# Redesigning a nanobody against ATP synthase subunit delta

The target is ATP synthase subunit delta from Gammaproteobacteria.

Target sequence: MASYTTIARPYAKAIFELAQAGKAYAAWSEALALLAQVVSDERVKVMLKNPNAARAQRAEILLAIIEGNVNKSIVTQVNNTLSLLAENGRLLVLPAIAESYEALRAEAESSITAIVIAAQPVESQQLTAIADALGKRLSKKVTIEQEIDPSLIGGAIIKAGDWVIDGSVKGQLTKLAQTLIR

Starting nanobody, numbered sequentially along the chain: QVQLQESGGGLVQAGGSLRLSCTTSGLTSPAYYLSWFRQAPGEEREFVGAILWSPDYTDYADSVKGRFTISRDNAKNTFYLQMNSLKTEDTAVYYCAAYDLRGIITGKEEVYWGQGTQVTVSS

Predicted structure:
């Protein structure tokens, strides 16, 4: 007998990937919280447990209950997710799905990817030091990806989310030239 | 505004049949849970059965399963309780009700009741 937590994991992972790709973590958190609340209602549970009820209509009804409070940017994805869960008889798993999704979201938001752009490959020891320093500054786990841009004279550019730290020699020369232009 | 009105009650012999109607207005969304309750003298209201805007989803109290059938005519904004094989213990005032399931989200239960219709089953 599989637990709801075990059944929930692949659905929560699929939803998490949609939320990550669409930069819609908060919107999905809100939608899943509402769905978990609705399917926990005893009247709704009776409907969901009835083997004679049309499965496709269950998804439509759940969407109708929550749709006024669901961000328009994800409503089609939410509807498609509800249809899939309804077809597989998994709508009662939604509270466990919501819980598993929040765990995935919390881990993702506690980490960030930094892109190090340098003229030449950076040694892995230096990349680790950069990751550690950024992690302390940002209070996050930092994963490093490296890109090579030969047009940089030296140094590196570090991009982390919306942050850009330009420690390149090209950037310093540009700043100096603008200071000398009078 | 949601409004419900029952009709079709009356006197019937045990073993007989009767069909109750509940005419609805103001139901603007499929998020309504439509139900029948009954109340015998001196007793609390008792759940009889429910239908969610599709006739494929129905649920019944054990005491009426196999004898009562709920159906819906969306074109007439009416849902029905077909009562067969009636027993004297089915004597009660029958009420239709609509629950707005969006109340789950708001934390406020909004239940709309009809006025009731008397069903009397004689032996």
């Amino acid at each position: 007998m599989a637990s709801y937590t075990t059944i929930a994991r692949p659905y929560a992972k699929a939803i998490f990937e949609l939320a990550q790709a669409g930069k819609a973590y908060a919107a999905w958190s809100e939608a899943l919280a509402l769905l978990a609340q609705v399917v926990s209602d005893e009247r709704v549970k009776v409907m969901l447990k009835n083997p004679n009820a049309a499965r496709a209509q269950r998804a439509e009804i759940l969407l109708a209950i929550i749709e006024g409070n669901v961000n328009k940017s994800i409503v089609t994805q939410v509807n498609n997710t509800l249809s899939l869960l309804a077809e597989n008889g998994r709508l009662l798993v939604l509270p466990a799905i919501a819980e598993s999704y929040e765990a995935l979201r919390a881990e993702a938001e506690s980490s960030i990817t930094a892109i190090v752009i340098a003229a030449q490959p950076v040694e892995s020891q230096q990349l680790t030091a950069i990751a550690d320093a950024l992690g302390k500054r940002l209070s996050k786990k930092v994963t490093i990806e490296q890109e090579i841009d030969p047009s940089l004279i030296g140094g590196a550019i570090i991009k982390a989310g919306d942050w850009v730290i330009d420690g390149s020699v090209k950037g310093q020369l540009t700043k100096l030239a603008q200071t000398l232009i009078r | 505004q949601v409004q419900l009105q029952e009709s079709g009650g009356g006197l019937v012999q045990a073993g007989g049949s009767l069909r109750l109607s509940c005419t609805t207005s103001g139901l603007t969304s499929p998020a309504y849970y439509l139900s029948w309750f009954r109340q015998a003298p001196g007793e609390e209201r008792e759940f009889v059965g429910a239908i969610l805007w599709s006739p494929d989803y129905t649920d019944y109290a054990d005491s009426v399963k196999g004898r009562f059938t709920i159906s819906r005519d969306n074109a007439k904004n009416t849902f029905y309780l077909q009562m067969n094989s009636l027993k004297t213990e089915d004597t009660a005032v029958y009420y239709c009700a609509a629950y707005d399931l969006r109340g789950i989200i708001t934390g406020k239960e909004e239940v709309y009741w009809g006025q009731g219709t008397q069903v009397t089953v004689s032996s």

All structures and binding outcomes here are computed predictions, not measurements.

## Round 1: Ala31→Trp + Tyr57→His + Tyr99→Asp

This variant's predicted interaction keeps roughly the strength of the starting design. Trp31 rests on target Ile61 and Ala64, where alanine made only glancing contact, and Asp99 turns packing against target Arg43 into a salt bridge. His57 trades a hydrogen bond with the target's Met47 backbone for one with its Gln57, while binder Pro30 leaves Ala64. Gains and losses may cancel, and the starting design remains the incumbent.

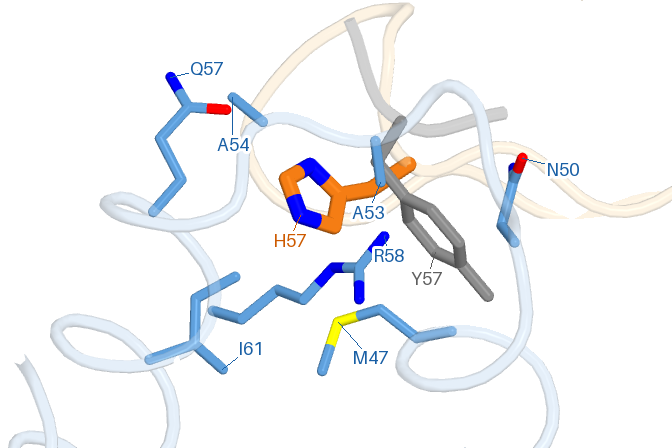
Tyr57→His, with the old side chain gray, the new one orange, and target residues including Met47, Gln57 and Ile61 blue. Each close-up shows one of several predicted models, with close polar atoms joined by dashes; a bond that most other predictions lack is treated as absent in the text.

## Round 2: Ser54→Arg + Asp56→Ser + Ile104→Trp

Think of these changes as a large downgrade to predicted binding. In the incumbent, Ser54 hydrogen-bonds to target Gln57, and Ile104 sits against target Gln37, Val38 and Asp41. The variant cannot be placed reliably. Tryptophan may be too bulky, but the three effects cannot be separated.

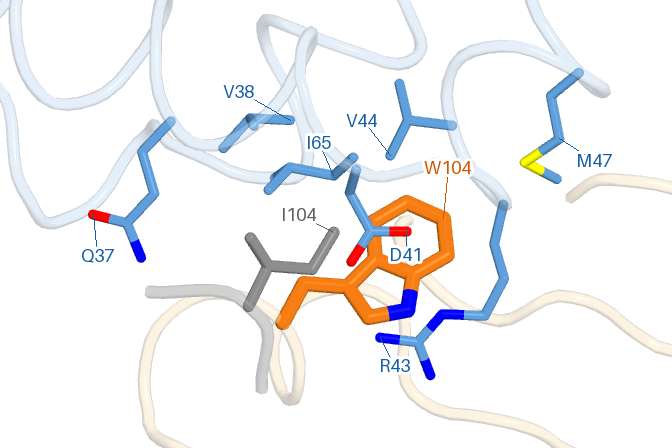
Ile104→Trp, with target Gln37, Val38 and Asp41.

## Round 3: Tyr57→Val + Leu101→Met + Ile104→Val

Where these changes are made, modelled affinity is about preserved, and the incumbent stays. Val104 retains isoleucine's contacts, including its backbone hydrogen bond to target Gln37. Val57 keeps only target Met47 and Ala53. Met101 adds target Arg43, which loses its salt bridge to binder Glu109. Together, these hydrophobic replacements appear tolerated.

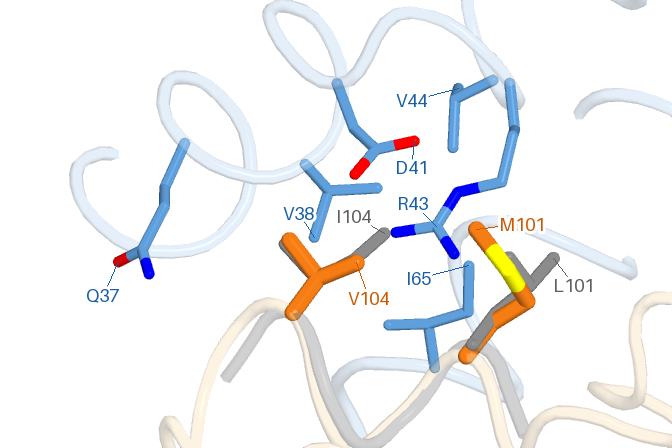
Ile104→Val and Leu101→Met, with target Gln37, Val38, Arg43 and Ile65.

## Round 4: Tyr57→Trp + Asp59→Phe + Leu101→Glu

Placed in the incumbent, this trio seems highly unfavorable to predicted binding. Previously, Leu101 lay on target Ile65, Tyr57 covered the target's Met47 region, and Asp59 grazed target Val46. No dependable arrangement emerges for the variant. A charge beside Ile65 could be costly, as could crowding by larger rings.

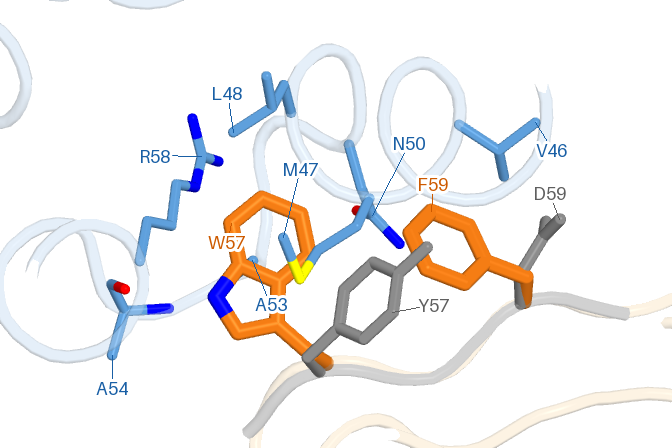
Tyr57→Trp and Asp59→Phe overlaid on the earlier design's pose, with target Val46, Met47 and Asn50.

## Round 5: Trp53→Glu

Set against the incumbent, this variant's computed binding is inferior. Trp53, in the binder's CDR2 loop, leans on target Ile61; with glutamate there, the binding geometry is uncertain. A carboxylate, which prefers water, is probably a poor substitute for an aromatic ring against this hydrophobic helix residue.

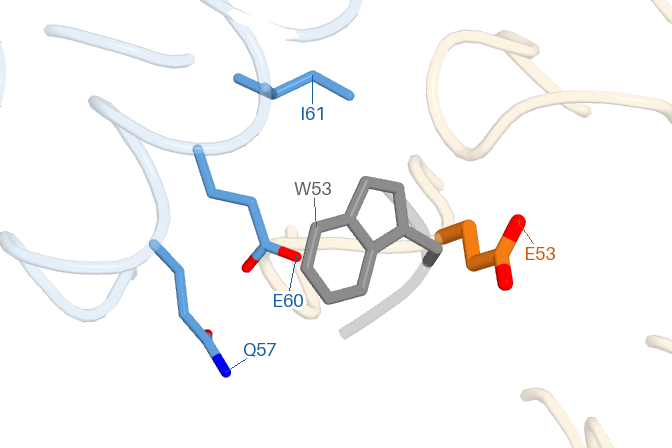
Trp53→Glu, with target Gln57, Glu60 and Ile61.

## Round 6: Asp56→Pro + Tyr99→Glu + Ile105→Val

Three changes across CDR2 and CDR3 greatly strengthen predicted binding. Where Asp56 skimmed the surface, Pro56 meets target Asn52 and makes a backbone hydrogen bond to target Asn50. Glu99 replaces tyrosine's packing against target Arg43 with a salt bridge, while binder Glu109 loses its own. Val105 keeps target Leu34 but gives up Val38 and Ile65. This round cannot apportion the credit, and all three changes enter the new incumbent.

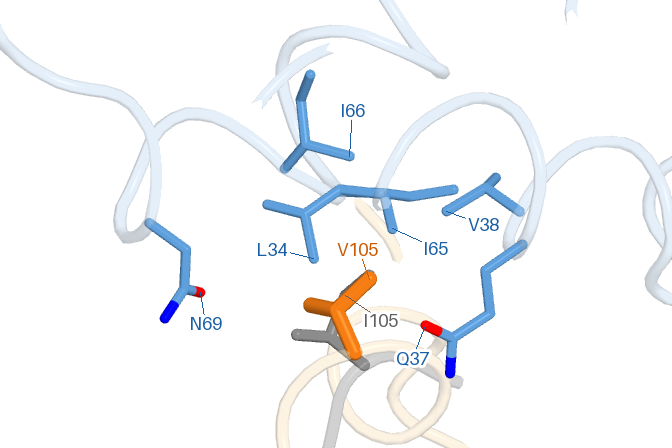
Ile105→Val, with target Leu34, Val38 and Ile65.

## Round 7: Arg102→Leu

The modelled interaction loses a great deal of strength against the incumbent. Arg102 in CDR3 lies against target Ile65, so leucine might look like a natural partner, yet the variant finds no trustworthy placement. That contact alone does not explain the loss; arginine's reach or charge may matter.

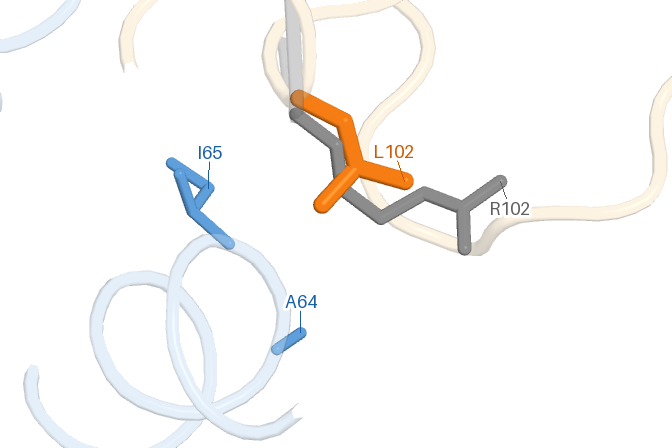
Arg102→Leu, with target Ala64 and Ile65.

## Round 8: Ala31→His + Trp53→Tyr + Tyr57→Arg

Read this set as a downgrade to expected binding. His31 settles on target Ala64 and Ile65, which alanine only brushed, but Tyr53 loses tryptophan's hold on target Ile61. The incumbent's Tyr57 spans target Met47, Ala53, Gln57, Arg58 and Ile61 and hydrogen-bonds to the Ala54 backbone, whereas Arg57 reaches only target Val46. Lost aromatic packing plausibly outweighs the gains.

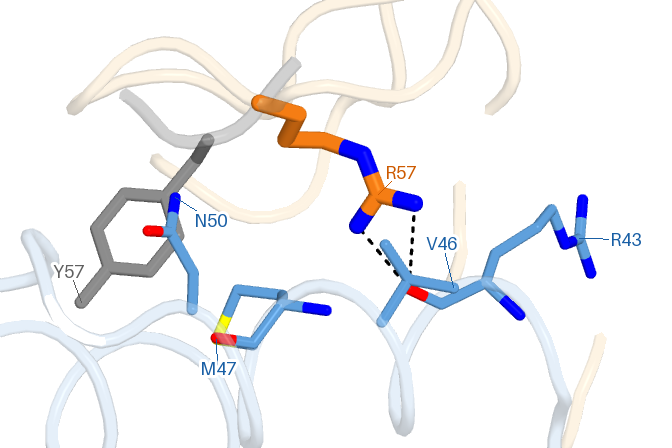
Tyr57→Arg, with the old binder overlaid on the new pose beside target Arg43, Val46 and Met47.

## Round 9: Tyr57→Leu + Ile104→Asp + Val105→Asn

With these changes, predicted affinity falls steeply, and the new contacts cannot be assigned with confidence. The binder loses Tyr57's broad ring, and polar groups replace the side chains that covered target Val38 and Leu34. Shedding water from aspartate and asparagine against that nonpolar surface is one likely cost.

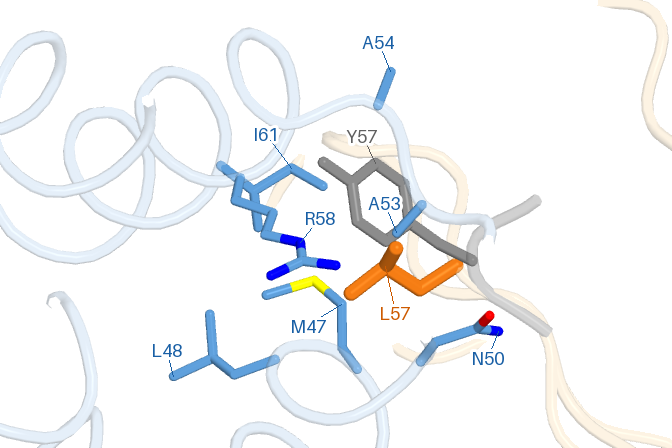
Tyr57→Leu overlaid on the earlier design's pose, with target Met47, Ala53 and Ile61.

## Round 10: Val105→Ile

Restoring isoleucine in the incumbent appears unfavorable to computed binding. Ile105 touches target Leu34, as valine does, and adds target Asn69, so more contact need not mean a better fit. This isolated reversal suggests that the smaller valine contributed in round 6, though the contacts do not show why.

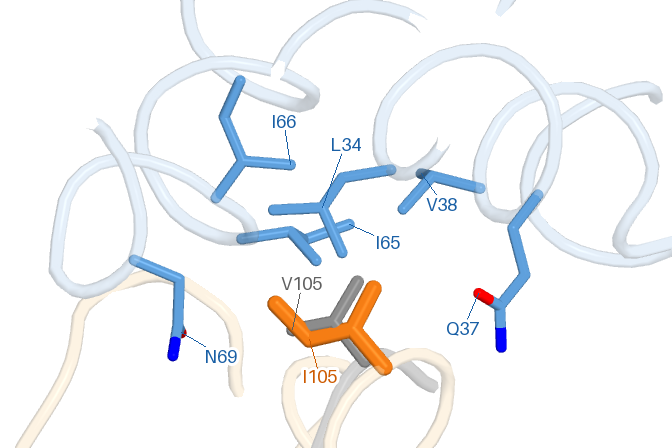
Val105→Ile, with target Leu34 and Asn69.

## Round 11: Pro55→Phe

Compared with the incumbent, this variant's predicted binding is far superior. Pro55 in CDR2 had no lasting contact, whereas Phe55 lies across target Glu60, Ile61 and Ala64. Binder Pro56 gains target Gln57, while binder Leu52 and Asp59 release target Met47 and Val46, respectively. The ring probably helps by burying more of the helix face. Phe55 is carried into the new incumbent.

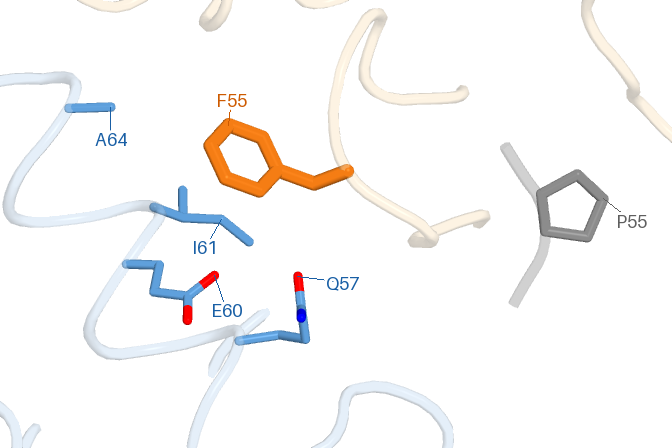
Pro55→Phe, with the old binder overlaid on the new pose beside target Glu60, Ile61 and Ala64.

## Round 12: Phe55→Val + Pro56→Asp + Val105→Ile

One new residue and two reversions together weaken modelled binding. Val55 keeps target Glu60 and Ile61 but misses Ala64. Asp56 replaces proline's packing against target Gln57 with a backbone hydrogen bond, and Ile105 again adds target Asn69. Isoleucine was unfavorable alone, so the smaller residue at 55 need not explain the loss.

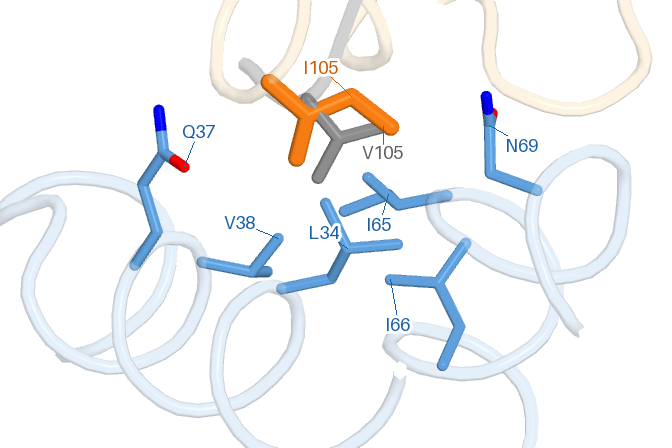
Val105→Ile, with target Leu34, Ile65 and Asn69.

## Round 13: Leu52→Thr + Leu101→Met + Thr106→Asn

This variant's computed interaction is much weaker than the incumbent's. Binder position 52 shifts from target Ile61 to Met47, Met101 adds target Arg43 and Met47 to Ile65, and Asn106 loses threonine's faint touch on target Asn69. Met101 appeared in round 3's neutral combination, so suspicion leans toward the loss of Leu52, without proof.

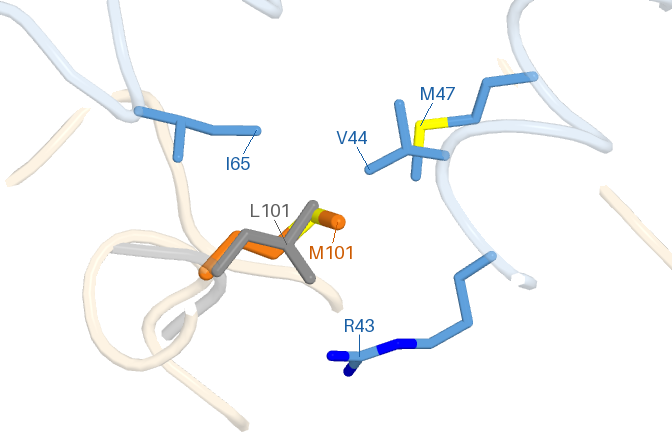
Leu101→Met, with target Arg43, Met47 and Ile65.

## Round 14: Glu99→Arg

Consider this charge reversal a severe downgrade to predicted binding. Glu99's salt bridge with target Arg43 gives way to two neighboring positive charges. Binder Glu109 regains its bridge to Arg43, apparently without compensating. Lost attraction and added repulsion are the likely causes.

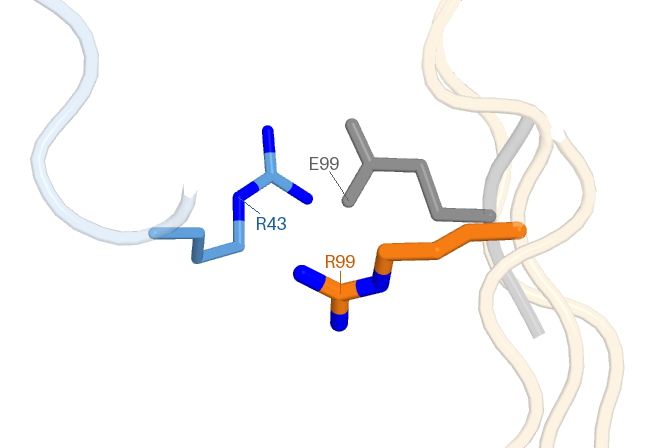
Glu99→Arg, with target Arg43.

## Round 15: Tyr33→Arg + Leu52→Pro + Thr58→Ile

Where these changes are made, expected affinity drops sharply. Arg33 in CDR1 contacts target Arg43 as tyrosine did, but brings a like charge. Pro52 exchanges target Ile61 for Met47, and Ile58 loses the backbone hydrogen bond to target Asn50. Binder Phe55, Pro56 and Tyr57 also shed contacts, suggesting a disturbed CDR2 loop.

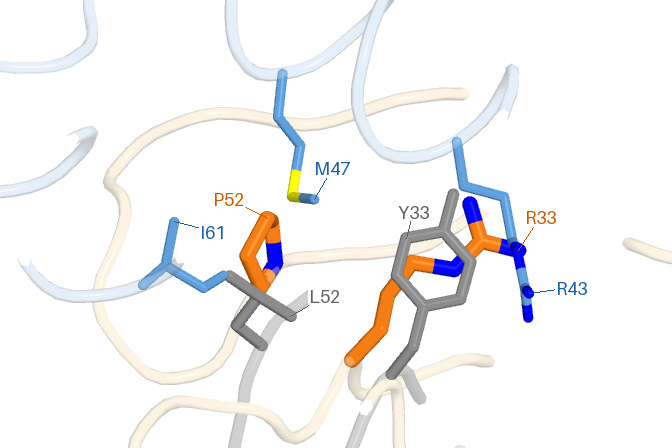
Leu52→Pro and Tyr33→Arg, with target Arg43, Met47 and Ile61.

## Round 16: Leu52→Ser + Tyr57→Phe + Asp59→Ser

In the incumbent, this combination seems unfavorable to modelled binding. Ser52 loses leucine's contact with target Ile61. Phe57 retains target Met47 and Asn50 and adds Ala53 and Ile61, while binder position 59 stays peripheral. Losing Leu52 is again a plausible cause, though it is never changed alone.

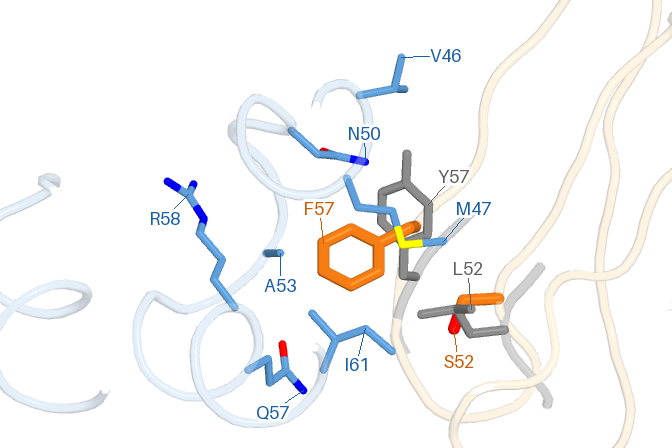
Tyr57→Phe and Leu52→Ser, with target Met47, Asn50, Ala53 and Ile61.

## The resulting design

The overall best is the incumbent from round 11, carrying Pro55→Phe + Asp56→Pro + Tyr99→Glu + Ile105→Val. It is predicted to bind far better than the start, through a confidently modelled interface.

Final sequence: QVQLQESGGGLVQAGGSLRLSCTTSGLTSPAYYLSWFRQAPGEEREFVGAILWSFPYTDYADSVKGRFTISRDNAKNTFYLQMNSLKTEDTAVYYCAAEDLRGIVTGKEEVYWGQGTQVTVSS

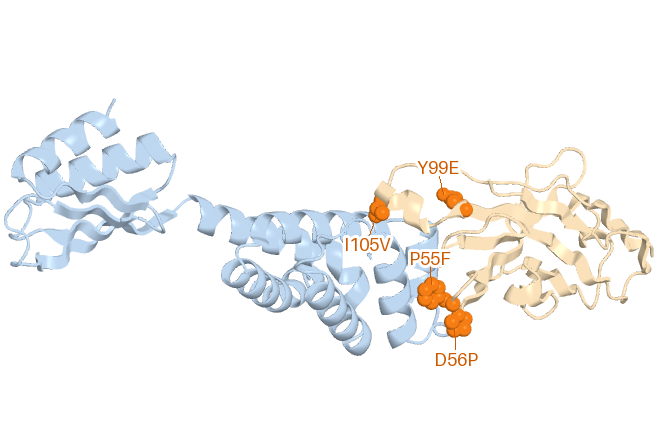
The whole final complex, with the target pale blue, the binder pale orange, and side chains that differ from the start as orange spheres.

## What this target wants from a binder

The predictions favor covering the target's helical surface around Ile61, Ala64 and Ile65. The binder does this with an aromatic ring at 55, leucines at 52 and 101, and Arg102. Its Ile104 and compact Val105 supply hydrophobic contact with target Val38 and Leu34, while an acidic residue at 99 pairs with target Arg43, flanked by binder Tyr33. Near target Met47, Asn50 and Gln57, the favored design uses Pro56, Tyr57 and the backbone of Thr58, although none is tested alone.

Single changes argue against glutamate in place of binder Trp53, arginine at 99, leucine at 102 and isoleucine at 105. Combined changes suggest, less firmly, avoiding small polar residues or proline at 52, arginine at 33 or 57, acidic residues at 101 or 104, tryptophan at 104 and asparagine at 105.